Engineering an antibody Fv against RNA polymerase subunit Rpo6

The target was Rpo6, a subunit of DNA-directed RNA polymerase from the TACK group of archaea. The sequence used may represent a single domain of the protein.

Target sequence: MSKGNTSSSKFQVKIGPPWLTRFEKARILGIRALQISFGAPVLIPVEESENIDAIKIAERELEMGVLPIVIVRWTPEGRVQDIPLKFLKLSPP

The site of interest combined a helical surface, including K25 and much of the stretch from K56 to M64, with loops at residues 2–3, 43–52, 65–66 and 89–93. The binder was an antibody Fv, and its starting form could not be placed reliably on the target.

Starting design: VH: DVQLQESGPGLVKPSQSLSLTCTVTGYSFNDGGQWNWIRQFPGNKLEWMGYISILGRISYNPSLKSRISITRDTSKNQFFLQLNSVTTEDTATYYCAIMTIELRYWGQGTLVTVSA VL: DIVLTQSPTIMSVSPGEKVTLTCSASSSGKDKILYWYQQKPGSSPKVWIYSTSNLASGVPARFSGSGSGTSYSLTISSMEAEDAASYFCLQLTFRTRTFGGGTKLELK

Backbone model:
């Protein structure tokens, strides 16, 4: 009995590398830090007495795997793929 | 089938440095998480020592900050503990552990005894 | 800085009794995340409850967790022999992780 077939298919990254690119990472962190600065709920523990800047909070959220973000990639030929962040490695090998 | 294995000398003399390696299979630095060292003293008290992450962030327990160094080798999927100027009070079982909000993987631990 | 107090250090209970283990933080904080670990002799700690109230995979439904602020608890609705172990709370802050001193739960 094959294990691995409890999901009908495995997600595959079809556009770009199987990791989060440096530019995608910078964009995610910038956008998330902005959201936090405008009062969005933080998804990790942060003590009120700690003056932790929003970008460091966003970095922690990324490394802890709590960001519910979808990366959209496309090609000039018009192919598009929506990639949930959880399916991307956080850095190149 | 994630496996964490601590390795290093089981006996260290006072004033020397304690060095341990954690070798990880089935989970990589590229998967994320915080890669921790934790120790358990005789008498069962647990102490978090510090972590290193894929983003290069390091955090140490303030009580150890002058003596501790955590480093990594992402190509070998290993991370390392160095604790300087040890005393007999550093005798403990040392664990490596990988933590995210939902994932907790622990090694089986290695006893390090500090004695003359 | 933050101290987690678990009292009592040893608790003996009879099979079938309801058990409540407590973990108290020394500072009043919001947005604290608390974990519970179970440890049996000769084994490494295992996460039992994460993020205050979520049972880890394989943990029996008789366990539950609750709490907020400075006061957290782990409850067993009906004590079973296999539940005898040491239980540790762990508090995550942005920069640090702090373990409680532990409670050893014994079967009468």

Residues are numbered sequentially along each chain, not by an antibody convention. Binder residues are marked VH or VL, and unmarked residues belong to the target. All structures and binding effects described here were computed, and none was measured. Each trial was built on the current lead, initially the starting design, and compared with it.

Trial 1. VH Q34->F, in CDR-H1, was disfavored by the calculation. The mutation exchanged a polar amide for an aromatic ring. Neither version had a dependable position on the target, so no particular contact could account for the difference, and the starting design remained the current lead.

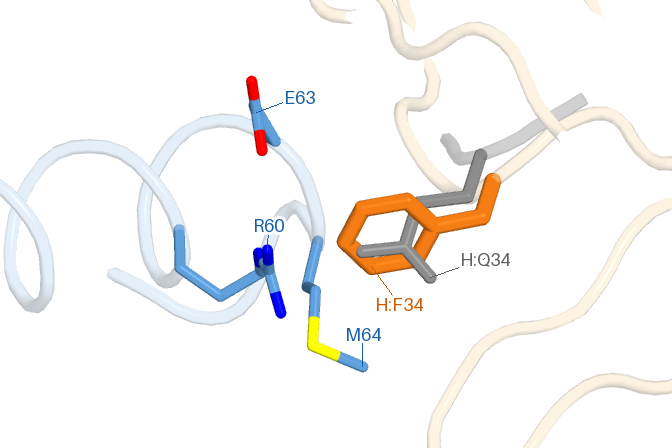
VH Q34->F near target R60, E63 and M64, with the old side chain in gray, the new one in orange and target residues in blue. In every panel, a dashed line is a polar contact in that particular model; the text counts only contacts that most of the models share.

Trial 2. VH G33->F + VL L92->F, in CDR-H1 and CDR-L3, came out behind in the prediction. Both mutations added aromatic bulk, and the first also removed the backbone freedom of glycine. The placement of the Fv stayed uncertain, leaving the result unexplained, and neither was kept.

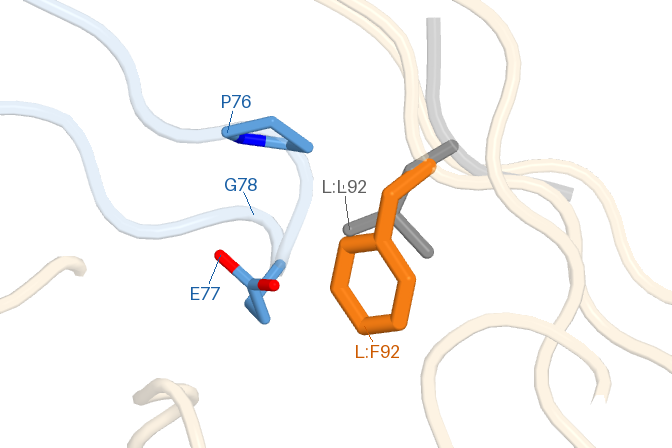
VL L92->F with target P76, E77 and G78, the old binder superimposed on the new pose.

Trial 3. The pair VL D31->I + VL F94->M ranked lower. A charge in CDR-L1 gave way to a branched hydrocarbon, and a ring in CDR-L3 to a flexible chain. With no reliable complex before or after, their effects could not be traced, and both were dropped.

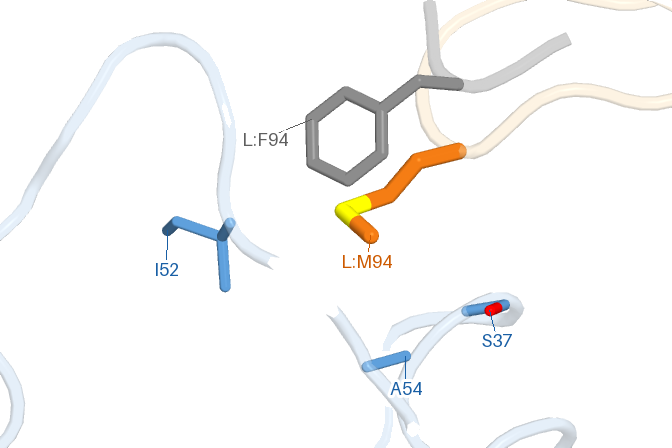
VL F94->M with target S37, I52 and A54, the old binder overlaid on the new pose.

Trial 4. VH Q34->Y + VL T93->W was predicted to be harmful. Large aromatic side chains replaced smaller polar ones in CDR-H1 and CDR-L3, but the Fv still found no settled orientation from which to read contacts. The current lead was unchanged.

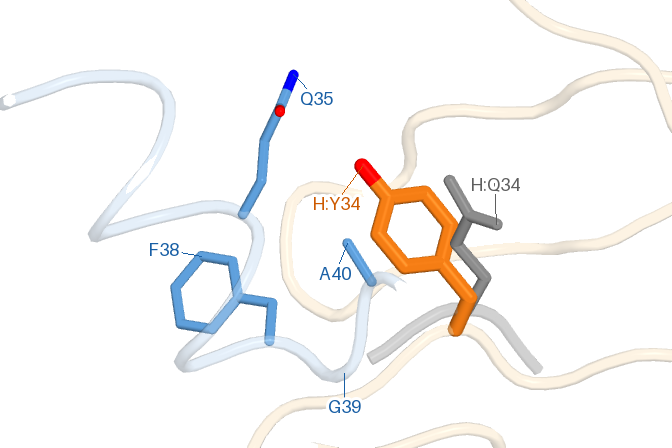
VH Q34->Y with target Q35, F38, G39 and A40, the old binder superimposed on the new pose.

Trial 5. On its own, VH G33->Y came out behind in the prediction and was discarded. Both designs with a ring at this CDR-H1 position had now fared poorly, although the uncertain models could not show why.

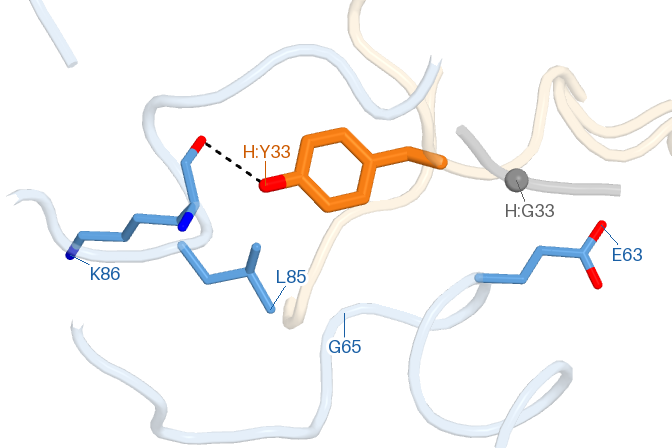
VH G33->Y with target E63, G65, L85 and K86.

Trial 6. The calculation favored VH R57->T + VL K32->N, which replaced long, positive side chains in CDR-H2 and CDR-L1 with short, neutral ones. For the first time the Fv took up a well-defined position. VH T57 formed a hydrogen bond to E63, whereas VL N32 had no persistent contact with the target. Threonine may have suited a surface where acidic E63 lay close to basic R60, but the benefit could not be assigned to either mutation alone. The double mutant became the current lead.

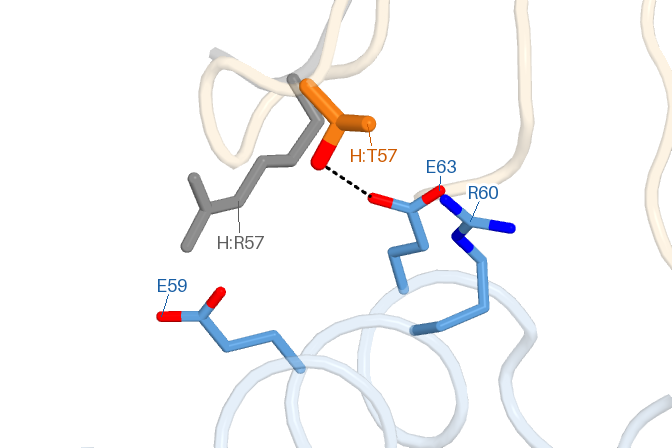
VH R57->T with target E59, R60 and E63.

Trial 7. VL I33->Y, in CDR-L1, was predicted to be helpful. Isoleucine had rested against P45 only. Tyrosine lay against both I44 and P45 and also hydrogen-bonded to the backbone of L43 and I44. It probably suited this loop because its ring could cover nonpolar side chains while its hydroxyl reached exposed peptide groups. The mutation was carried forward.

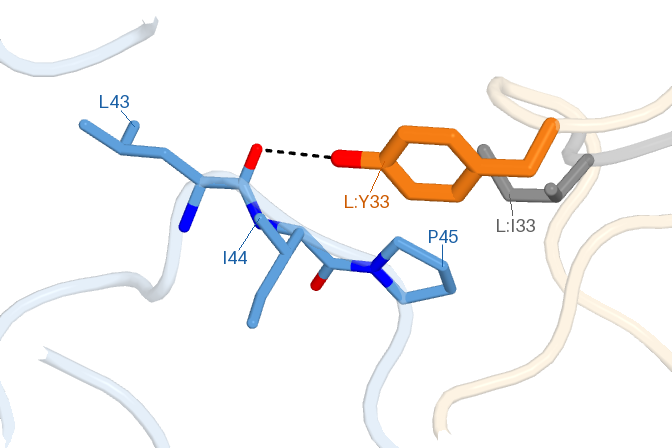
VL I33->Y with target L43, I44 and P45.

Trial 8. VH Q34->F, now made in the current lead, ranked far lower. In this background the glutamine had hydrogen-bonded to E63 and packed against M64. With phenylalanine, the Fv could no longer be placed reliably. A bulky ring without a hydrogen-bond donor was presumably a poor neighbor for the carboxylate of E63, and glutamine was retained.

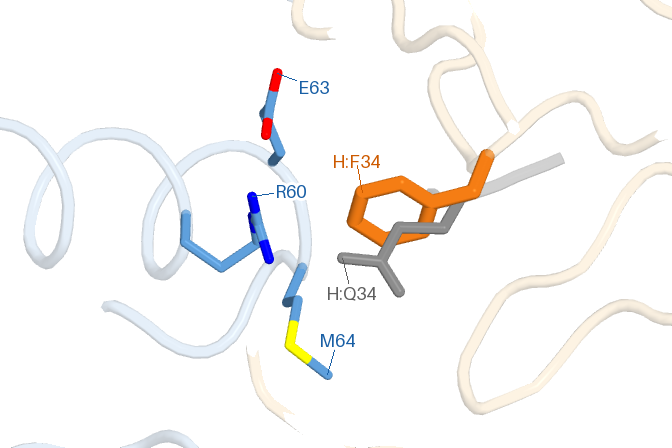
VH Q34->F with target R60, E63 and M64.

Trial 9. VH Y51->R + VL L92->M was disfavored by the calculation. In CDR-H2, the tyrosine had hydrogen-bonded to R60, and its replacement put a positive charge beside that same arginine. In CDR-L3, methionine packed against P45, which leucine had only grazed. Elsewhere, VH I101 gained contact with M64, and VL T93 and the VL F94 backbone hydrogen-bonded to E50, but VH I54 lost L90 and S91, and VH L55 lost L62. Charge repulsion was a plausible cause of the decline, though the mutations were not tested separately. Neither was adopted.

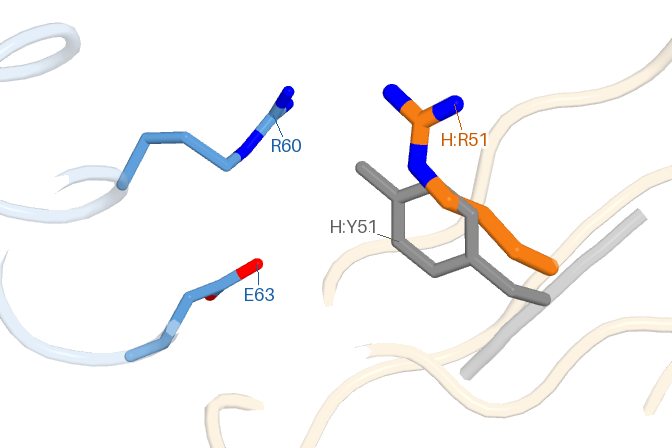
VH Y51->R with target R60 and E63.

Trial 10. VH L103->D + VL K30->A was predicted to be harmless, ranking about level with the current lead. Neither leucine nor aspartate at the CDR-H3 position engaged the target consistently. In CDR-L1, lysine had only brushed V46 and E48, while alanine sat against P45; VH I101 also gained packing on M64. These added contacts brought no net advantage, so the current lead stood.

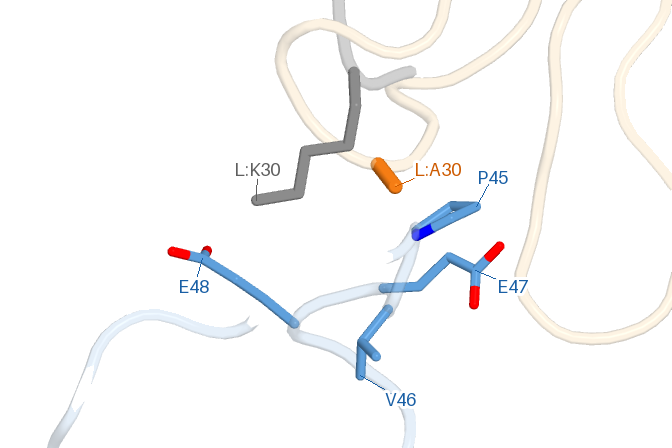
VL K30->A with target P45, V46, E47 and E48.

Trial 11. VH G32->L, in CDR-H1, came out far behind in the prediction. Glycine had made only glancing contact with E63 and L90. Leucine packed against G65 and L90, but the neighboring CDR-H2 lost both the contact of VH L55 with L62 and the hydrogen bond from VH T57 to E63. The leucine was probably too large for the space and shifted the heavy chain on the helix. It was not kept.

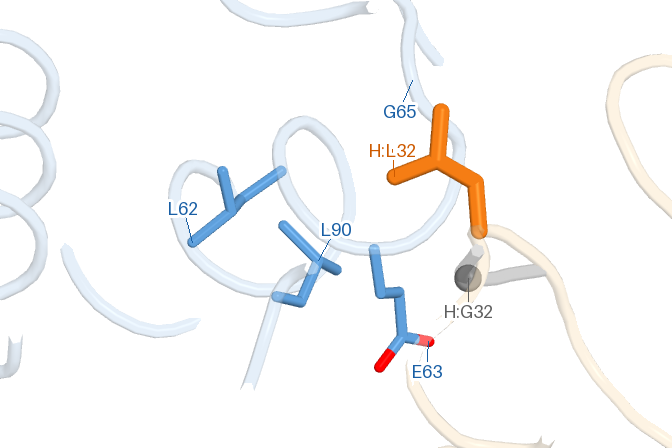
VH G32->L with target L62, E63, G65 and L90.

Trial 12. With VH T100->N + VL T93->N, the design ranked lower. The CDR-H3 residue still only skimmed M64, the CDR-L3 residue still lay against E47, and VH S53 gained packing on E63. These contacts did not explain the decline, and both threonines were retained.

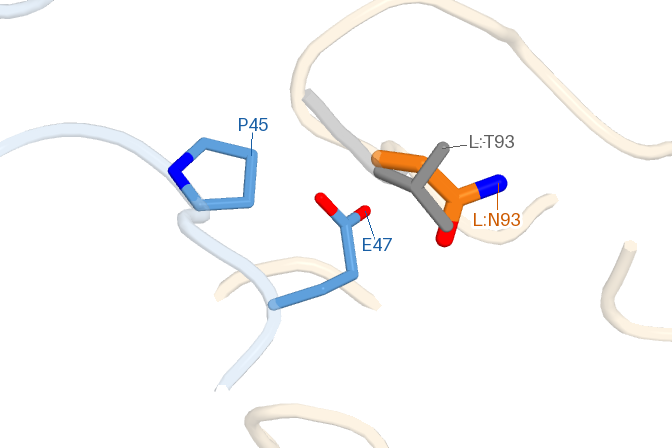
VL T93->N with target P45 and E47.

Trial 13. VH T57->R + VH T100->G was strongly disfavored by the calculation. VH T57 had packed against R60 and hydrogen-bonded to E63, while VH T100 had touched M64 only lightly. After the mutations, no dependable pose remained. Taken with trial 6, this suggested that arginine at VH 57 was poorly accommodated beside R60, although glycine could also have loosened CDR-H3. Both mutations were discarded.

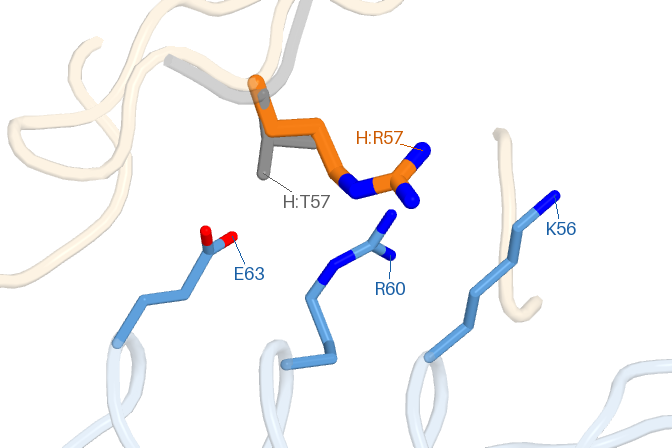
VH T57->R with target K56, R60 and E63.

Trial 14. VH G32->A + VH L55->F came out ahead in the prediction. In CDR-H1, alanine lightly touched the stretch from L62 to G65, as well as L90, extending the sparse contacts of glycine. In CDR-H2, phenylalanine kept the packing of leucine on L62 and E63 and also reached K25 and E59. VH S53 and VH I54 gained packing on E63. In exchange, VH T57 lost its hydrogen bond to E63, VH I54 lost S91, and VL F94 lost I57. A methyl group apparently fitted where leucine had not, and the ring probably covered more of the helical surface, but their contributions were not separated. This design became the current lead.

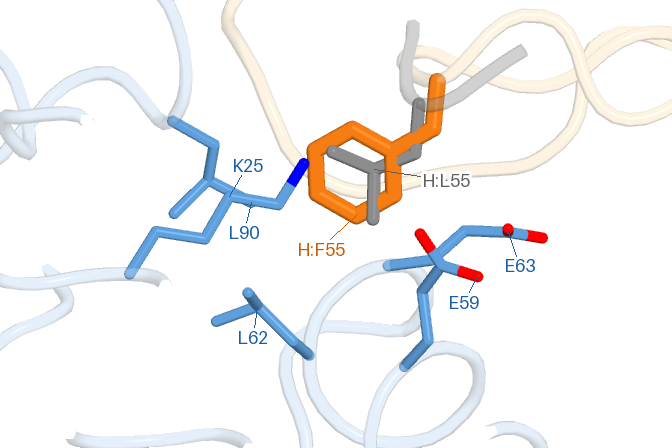
VH L55->F with target K25, E59, L62, E63 and L90.

Trial 15. VH G33->P + VL F94->W was predicted to be very harmful. In CDR-H1, the glycine backbone had hydrogen-bonded to the backbone of E63. In CDR-L3, phenylalanine had packed against I44, I52 and R60, while its backbone hydrogen-bonded to R60 and to the backbone of P45. The double mutant had no reliable position on the target. Proline restricts the backbone and lacks an amide hydrogen, and tryptophan may have overfilled the space held by phenylalanine. Either could have been responsible, and neither was kept.

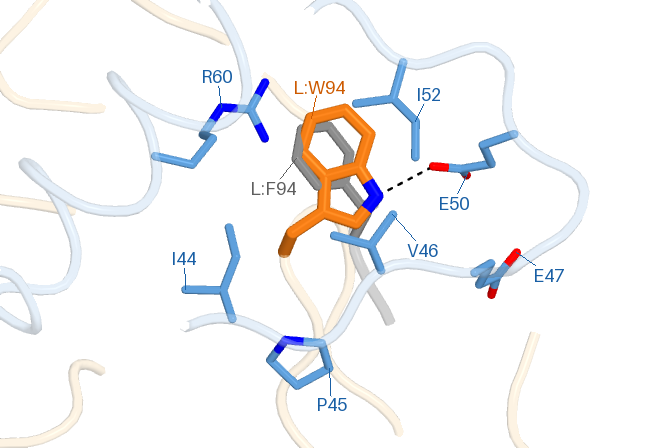
VL F94->W with target I44, P45, V46, E47, E50, I52 and R60.

The best design overall was that of trial 14, carrying VH G32->A + VH L55->F + VH R57->T + VL K32->N + VL I33->Y. It ranked far higher than the starting design, and its interface was predicted with confidence.

Final design: VH: DVQLQESGPGLVKPSQSLSLTCTVTGYSFNDAGQWNWIRQFPGNKLEWMGYISIFGTISYNPSLKSRISITRDTSKNQFFLQLNSVTTEDTATYYCAIMTIELRYWGQGTLVTVSA VL: DIVLTQSPTIMSVSPGEKVTLTCSASSSGKDNYLYWYQQKPGSSPKVWIYSTSNLASGVPARFSGSGSGTSYSLTISSMEAEDAASYFCLQLTFRTRTFGGGTKLELK

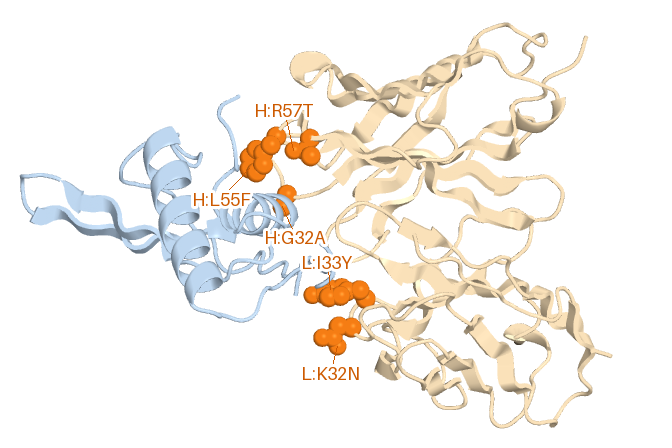
The whole final complex, with the target in pale blue, the binder in pale orange and side chains that differ from the start as orange spheres.

Against this target, the predictions favored a heavy chain fitted closely around E63, with hydrogen bonds from VH Q34, VH S53 and the backbone of VH G33. The best design had a small residue at VH 32, nonpolar packing from VH I54 and VH F55, and neutral side chains near R60: a hydrogen-bonding tyrosine at VH 51 and a short threonine at VH 57. On the light chain, the predictions favored aromatic residues against the loop from L43 to P45. Tyrosine at VL 33, the only gain isolated by a single mutation, combined packing with a hydrogen bond to the L43 backbone, while VL F94 spanned I44, I52 and R60.

Further modelled support, not tested by mutation, came from VH N30 along K89 to S91, VH I101 on V66, and VH R104 and VH Y105 at S2 and K3. Salt bridges joined VH D31 to K89 and VL R95 to E50. The predictions argued against bulky residues at VH 32 to 34. Less directly, because the mutations were paired, they also argued against proline at VH 33, tryptophan at VL 94 and added positive charge near R60, which already had VL R97 close by.